The target was the SseB protein N-terminal domain-containing protein from Kibdelosporangium.

Target sequence: MVAAFRRATVYAERHDTAIPMRDYPAGQGLWLPVYSSLAEMARSLGRECAFFSLSGADLLDDLVPCLTRAHGRIIAVMLDPDSAHAMAFPPVRGIVPDDIAVSGGGR

Starting minibinder: MSFAEIAREVLAENMGISAEDILMAEEIEEHVAVAFEKEANGRKVVLNYLVPIPGGSSDMEALREEFKRRLRRALRRLIEEPER

Structure prediction before any mutation:
């Protein structure tokens, strides 16, 4: 699943220079919504928006670490929120670089 | 005239985006997806928008005008927010 995601192109909302993320209650972290296609994005948002695209690999290896450092918060990726096939990519070993991974048991 | 063609027209007439700088204008899931190049901060960047297509009327002229309004609204932040 992760390997296929890393090879795919995903789409994300952009608001000027910022990337909208959803806050969890009680400061548990942030969710970064991403979409597997423009069709999924259109269905989920249903409103006008600006967007950008990147590979899943660049998202996990570059963007998430950058946002994590900028916000000082853990960030999980949510693929195709509001769909029946929504999937989360938590910031753990094997998904994101080790230097920002959480819950990193020796596995 | 399709909503995608209307989007190209709005980009050209209201934004001054030449046809060669428009990378995409396609209908997707009752939206138009547009991508185009525009100069920002001394360099060209690619800008992408999804804009919902209106419905609920048999008056196509009214739907086209509503779509133009939506598209211009989505683009207005780009026009109204120069580098600061």
């Amino acid at each position: 699943m992760v390997a296929a995601f890393r090879r795919a192109t995903v789409y994300a909302e952009r608001h000027d220079t910022a990337i909208p993320m959803r806050d969890y209650p009680a400061g548990q972290g942030l969710w970064l919504p991403v979409y597997s296609s423009l069709a999924e994005m259109a269905r989920s948002l249903g409103r006008e928006c600006a967007f950008f695209s990147l590979s899943g690999a660049d998202l996990l290896d570059d963007l998430v670490p950058c946002l994590t450092r900028a916000h000082g918060r853990i960030i999980a990726v949510m693929l195709d929120p509001d769909s029946a096939h929504a999937m989360a990519f938590p910031p753990v070993r094997g998904i994101v670089p080790d230097d920002i991974a959480v819950s990193g048991g020796g596995r | 005239m399709s909503f995608a063609e209307i989007a190209r027209e709005v980009l050209a007439e209201n934004m001054g985006i030449s046809a060669e700088d428009i990378l995409m204008a396609e209908e997707i899931e009752e939206h138009v997806a547009v991508a185009f190049e525009k100069e920002a901060n001394g360099r060209k960047v690619v800008l992408n928008y999804l804009v919902p297509i209106p419905g609920g009327s048999s008056d196509m002229e009214a739907l086209r005008e509503e779509f133009k309004r939506r598209l211009r609204r989505a683009l207005r932040r780009l026009i109204e927010e120069p580098e600061r």

All structures and changes in binding described here came from prediction, not experiment.

Round 1 introduced Y49F + L50F + P52K into the starting design, the initial reference, and was predicted to bind much worse. The variant could not be placed reliably on the target. Binder Leu50, on the third strand, had rested against target Met41, Ala42, Cys49 and Phe51, and binder Pro52 against target Arg47 and Glu48. A bulky ring or a long cation may have fitted poorly there, but no single substitution could be blamed.

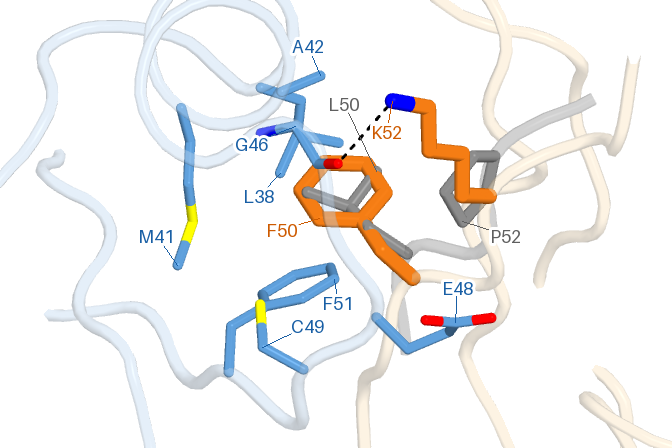
L50F and P52K near target Met41, Ala42, Glu48 and Phe51, with old side chains in gray, new ones in orange and target residues in blue. Only one of the repeated predictions is pictured each time, with dashes for its possible hydrogen bonds; the text goes by what most predictions agree on, which may be fewer bonds.

In round 2, E29D + L50E + E81L was also predicted to bind much worse, with no dependable binding position. Glu50 put a charge where the binder had met nonpolar side chains, and the shorter Asp29 may have strained the loop's salt bridge to target Arg43. Either could have contributed.

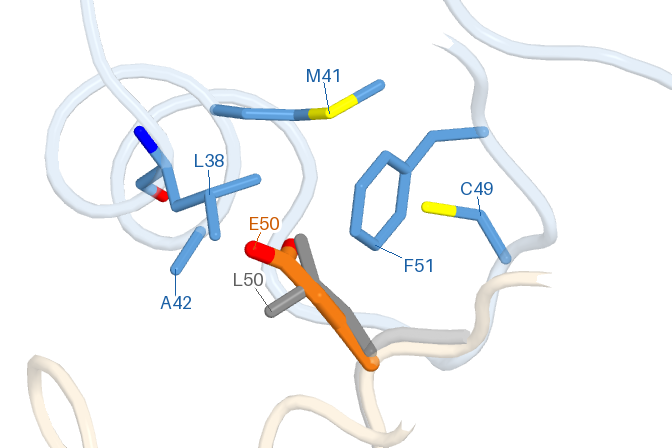
L50E, overlaid on the earlier design's pose, near target Met41, Ala42, Cys49 and Phe51.

Round 3 tried Y49E alone, and predicted binding worsened. Binder Tyr49 had lain against target Ala50. The glutamate kept that contact and reached target Cys49, while binder His31 gained a hydrogen bond to the backbone of target Arg47. These gains did not explain the decline, though an acid may have been unwelcome near target Glu48.

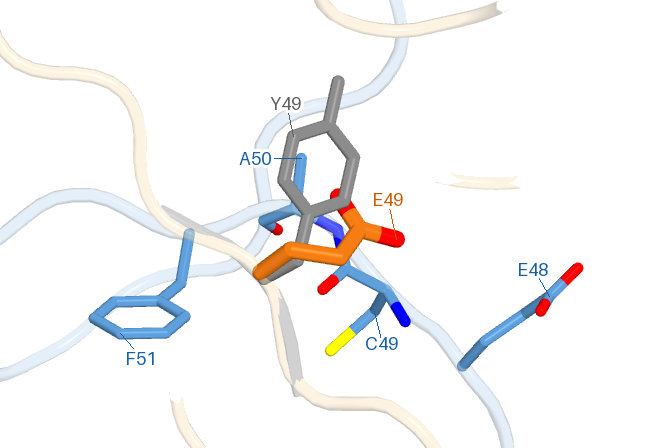
Y49E beside target Glu48, Cys49, Ala50 and Phe51.

N48E, in round 4, left predicted binding about the same, and the reference stood. Binder Asn48 had touched target Phe51 and hydrogen-bonded to its backbone through both main chain and side chain. Glutamate lost the side-chain bond but kept the rest, suggesting that main-chain pairing mattered more. The binder's His31 bond appeared again, and its Tyr49 gained contact with target Glu48 and Cys49, which may have compensated.

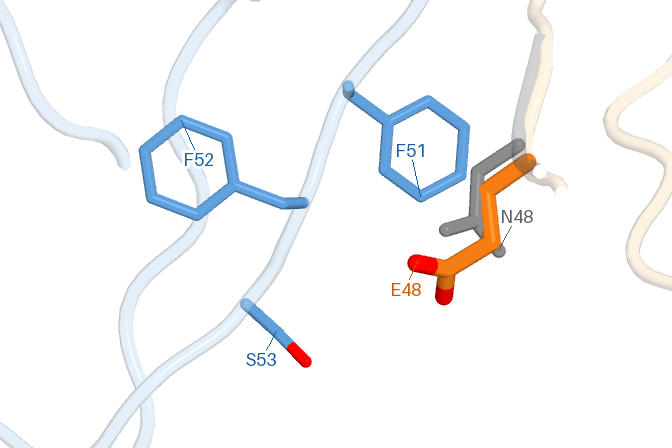
N48E beside target Phe51, Phe52 and Ser53.

Round 5 combined V46K + Y49V + V51M, all on the third strand. This design was predicted to bind better and became the reference. Binder Met51 settled against target Glu48, which the shorter valine had only grazed. The binder's Val49 made lighter contact than tyrosine had, and its Lys46, like the valine before it, made no lasting contact. Binder His31 gained its bond to target Arg47, while binder Arg73 lost a salt bridge to target Glu48. Methionine's reach was a plausible cause, but it was not tested alone.

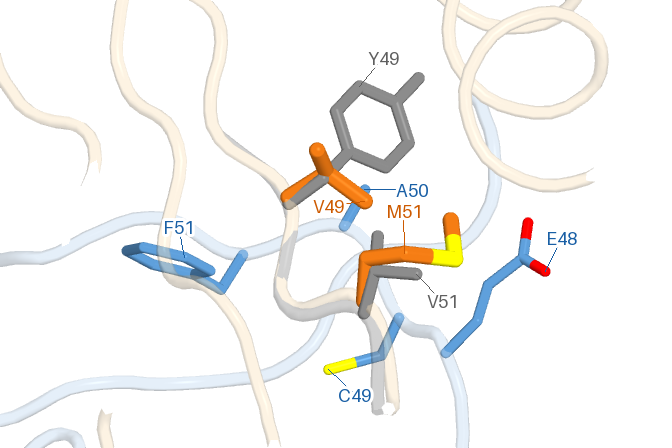
Y49V and V51M beside target Glu48, Cys49, Ala50 and Phe51.

With P52F in round 6, the binder was predicted to bind much worse, and its placement became uncertain. Binder Pro52 had fitted against the target loop at Arg47 and Glu48. Proline is compact and restrains the backbone, so phenylalanine may have crowded the loop or loosened the binder's strand.

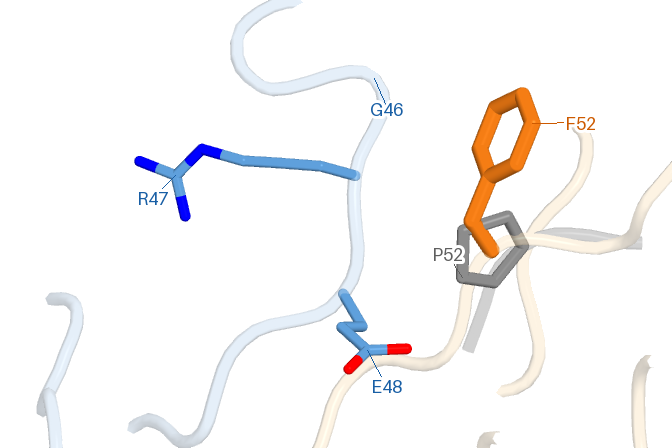
P52F near target Gly46, Arg47 and Glu48.

Round 7, I28S + H31S + V49I, brought a large drop in predicted binding. No trustworthy complex emerged. On the binder's first strand, Ile28 had covered Leu38 and Ala39 of the target helix. On the second, His31 had touched target Ala42 and Gly46 and bonded to Arg47. Small, polar serines probably could not fill either space, although their effects were not separated from that of V49I.

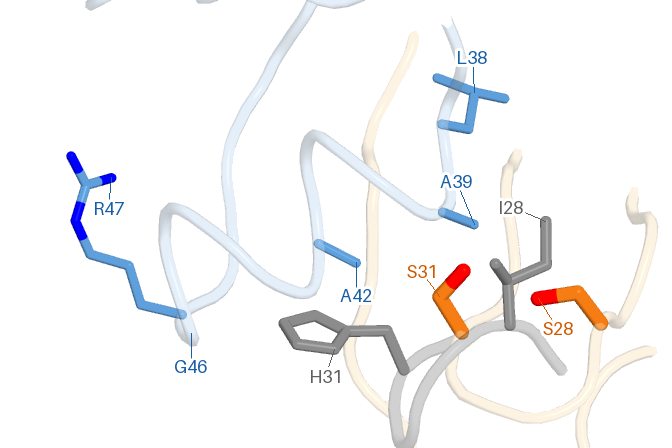
H31S and I28S near target Leu38, Ala39, Ala42, Gly46 and Arg47.

The round 8 substitution, V49L, was predicted to bind better and was carried forward. Binder Val49 had brushed target Cys49, Ala50 and Phe51, and leucine extended this faint contact to Glu48. A slightly longer nonpolar side chain may have fitted the edge of the interface better, but the contacts changed too little to say.

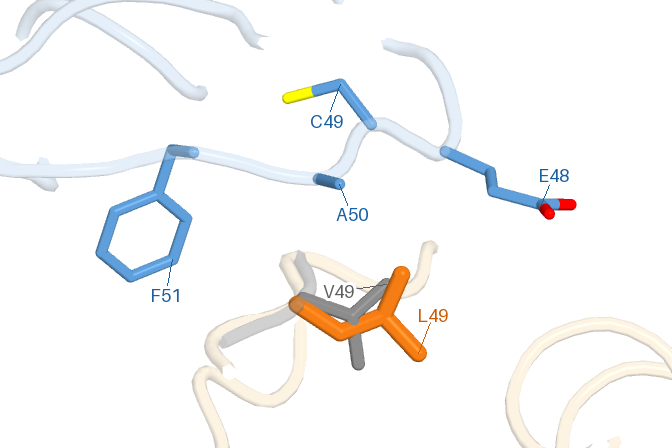
V49L beside target Glu48, Cys49, Ala50 and Phe51.

Round 9 made L49A + L50V + A74L, a variant predicted to bind much worse. Its position on the target was unresolved. Both binder leucines had been shortened, and valine may not have reached the surface around target Met41 and Phe51 that Leu50 had covered. A74L also added bulk to the binder's second helix near target Glu48, so the cause remained ambiguous.

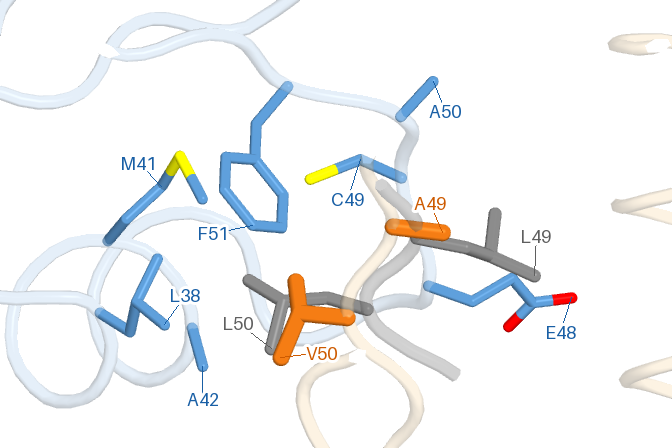
L50V and L49A near target Met41, Ala42, Cys49, Ala50 and Phe51.

For N48L in round 10, the prediction was much worse binding. Binder Leu48 still touched target Phe51, but the hydrogen bonds to that residue were gone, including the one between backbones. Glutamate had preserved that pairing in round 4, so the loss probably reflected a disturbed strand more than the missing amide.

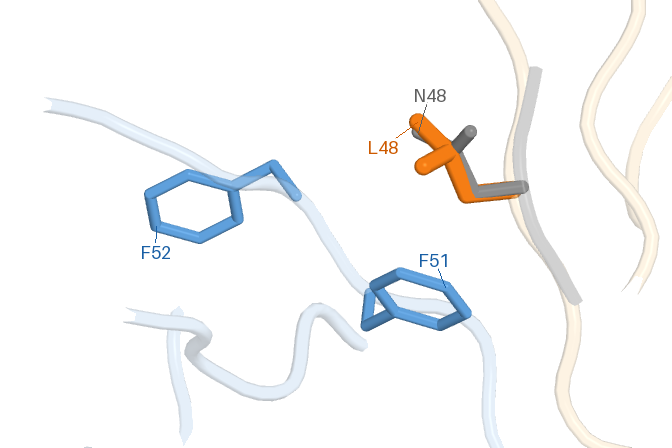
N48L beside target Phe51 and Phe52.

Round 11 tested P82A, which was predicted to bind better and gave a new reference. Neither residue, at the end of the binder's second helix, held a lasting contact with the target. Neighboring binder Glu81, however, came to rest against target Asp16 despite their like charges. Alanine suits a helix better than proline, so the benefit may have come indirectly through the helix's shape.

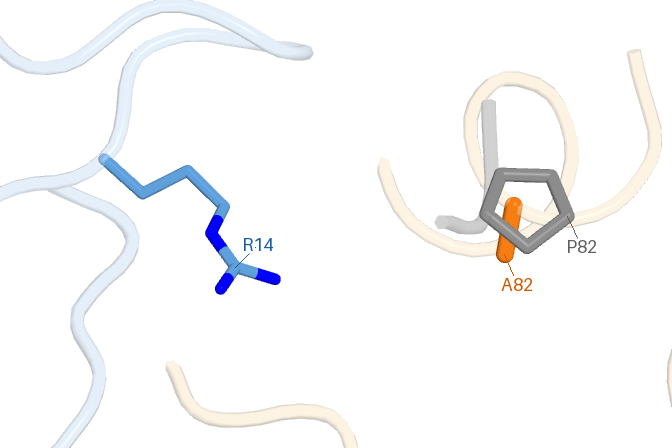
P82A with target Arg14.

H31Q + E81H + R84H followed in round 12 and was predicted to bind much worse. Binder His81 replaced the like-charge pairing with a hydrogen bond to target Asp16, while His84 lost arginine's faint contact there. Binder Gln31 bonded to the backbone of target Ala42 but gave up Gly46 and Arg47. Losing hold of that loop may have outweighed the new bonds.

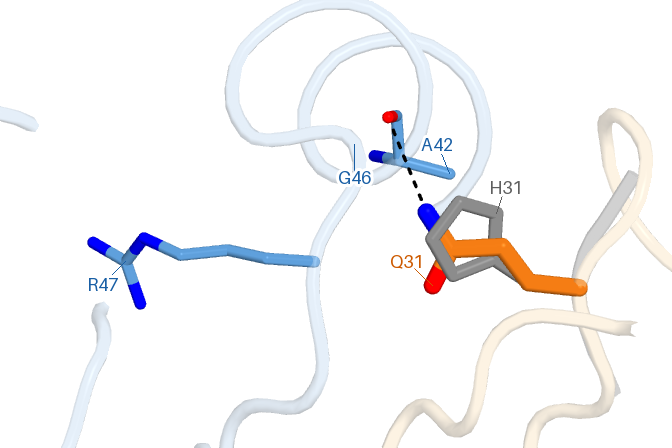
H31Q near target Ala42, Gly46 and Arg47.

In round 13, E29H made no appreciable difference to predicted binding and was not kept. Binder His29 lost glutamate's salt bridge to target Arg43, but still lay against Ala39 and Arg43 and added Ala42. The salt bridge therefore seemed replaceable when contact with the target helix was maintained.

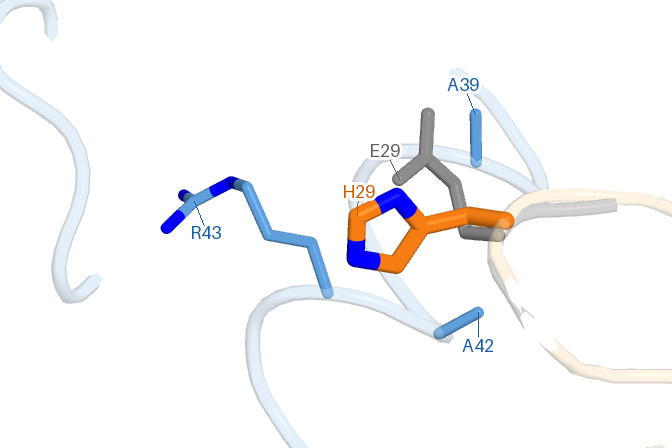
E29H beside target Ala39, Ala42 and Arg43.

Round 14 made H31L, and the binder was predicted to bind much worse. Leucine touched target Ala42, Gly46 and Arg47, but its side chain could not hydrogen-bond to the Arg47 backbone. This lone substitution suggested that filling the space was insufficient, and that histidine's polar ring suited the exposed backbone of the loop.

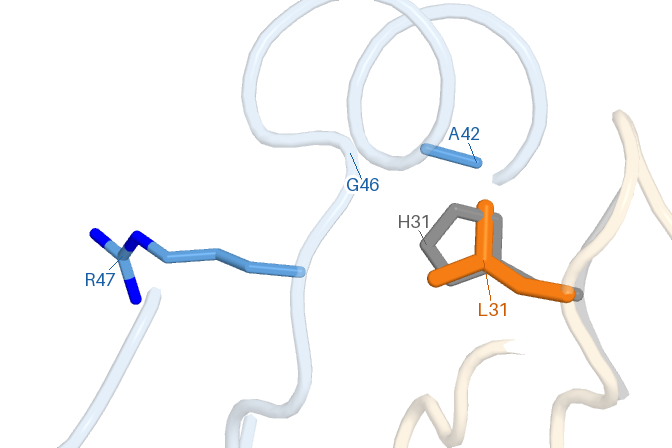
H31L near target Ala42, Gly46 and Arg47.

Predicted binding also fell sharply with E29Y + H31Q + R77H in round 15. Binder Tyr29 lost steady contact with the target helix, and Gln31 again bonded to target Ala42 instead of Arg47. On the binder's second helix, Arg77 had formed a salt bridge with target Glu48, which the shorter, mostly neutral histidine did not keep. Any of these losses could have mattered.

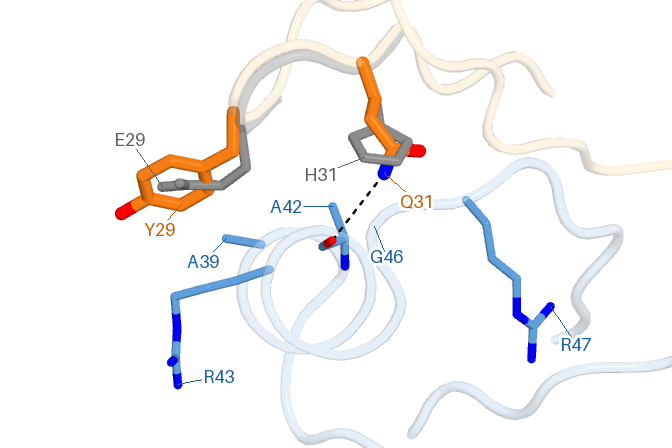
H31Q and E29Y near target Ala39, Ala42, Arg43, Gly46 and Arg47.

Round 16 brought together N48E + L49R + E81R and was predicted to bind much worse. Binder Arg49 and Arg81 formed salt bridges with target Glu48 and Asp16, respectively. Yet the binder's new Glu48 kept no hydrogen bond to target Phe51, unlike in round 4. The charge pairs apparently could not make up for lost backbone pairing, though which substitution disrupted it was unclear.

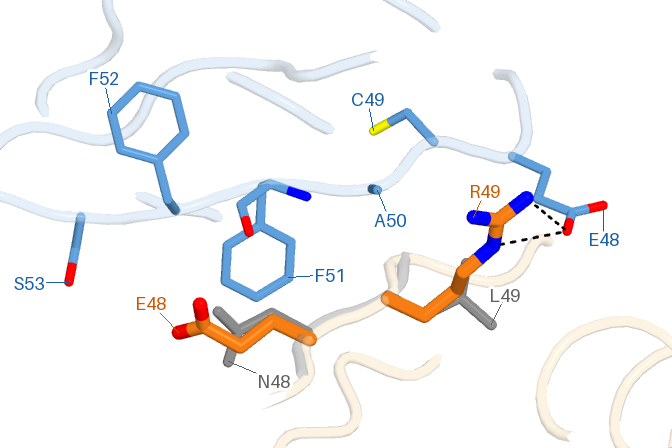
N48E and L49R along target Glu48 to Ser53.

L50K, in round 17, was predicted to bind much worse, leaving no credible bound arrangement. Binder Leu50 had nestled against target Met41, Cys49 and Phe51 and paired with the backbone of Cys49. Lysine would have brought a charge into this nonpolar patch, a likely reason for the loss.

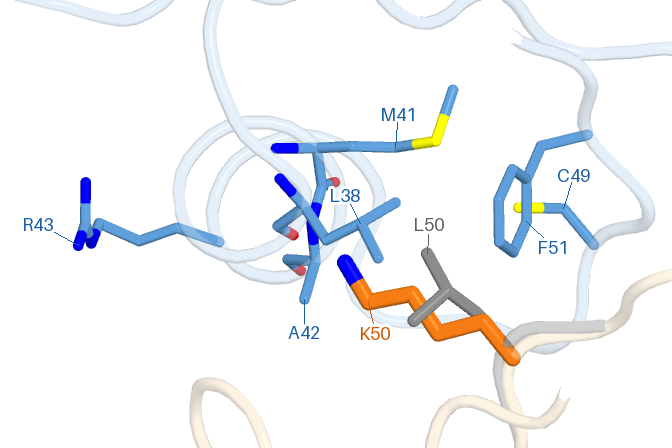
L50K, overlaid on the earlier design's pose, near target Met41, Ala42, Cys49 and Phe51.

The best design was the round 11 reference, carrying V46K + Y49L + V51M + P82A. It was predicted to bind much better than the starting design, and its interface was modelled with confidence.

Final sequence: MSFAEIAREVLAENMGISAEDILMAEEIEEHVAVAFEKEANGRKVKLNLLMPIPGGSSDMEALREEFKRRLRRALRRLIEEAER

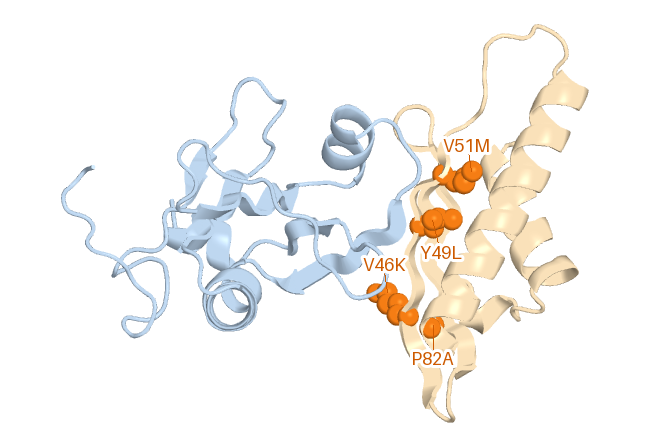
The final complex, with the target in pale blue, the binder in pale orange and side chains that differ from the start as orange spheres.

Overall, the predictions favored a binder strand paired with the target's backbone at Cys49 and Phe51. At binder position 48, asparagine, or glutamate as a lone substitution, preserved that pairing, while leucine did not. Leu50 covered the nonpolar patch at target Met41 and Phe51, and every variant replacing it fared much worse, although only lysine was tested alone. Compact Pro52 and hydrogen-bonding His31 suited the target loop around Arg47.

Around this core, the favored binder had nonpolar Met24 and Ile28 against target Leu38, glutamate or histidine at position 29 against the same helix, and Met51 and Arg77 at target Glu48. Leucine was preferred to valine at binder position 49, and alanine to proline at 82. The predictions argued against charge at binder position 50, an acid at 49, a bulky ring at 52, a purely nonpolar side chain at 31, and new salt bridges gained at the expense of backbone hydrogen bonds.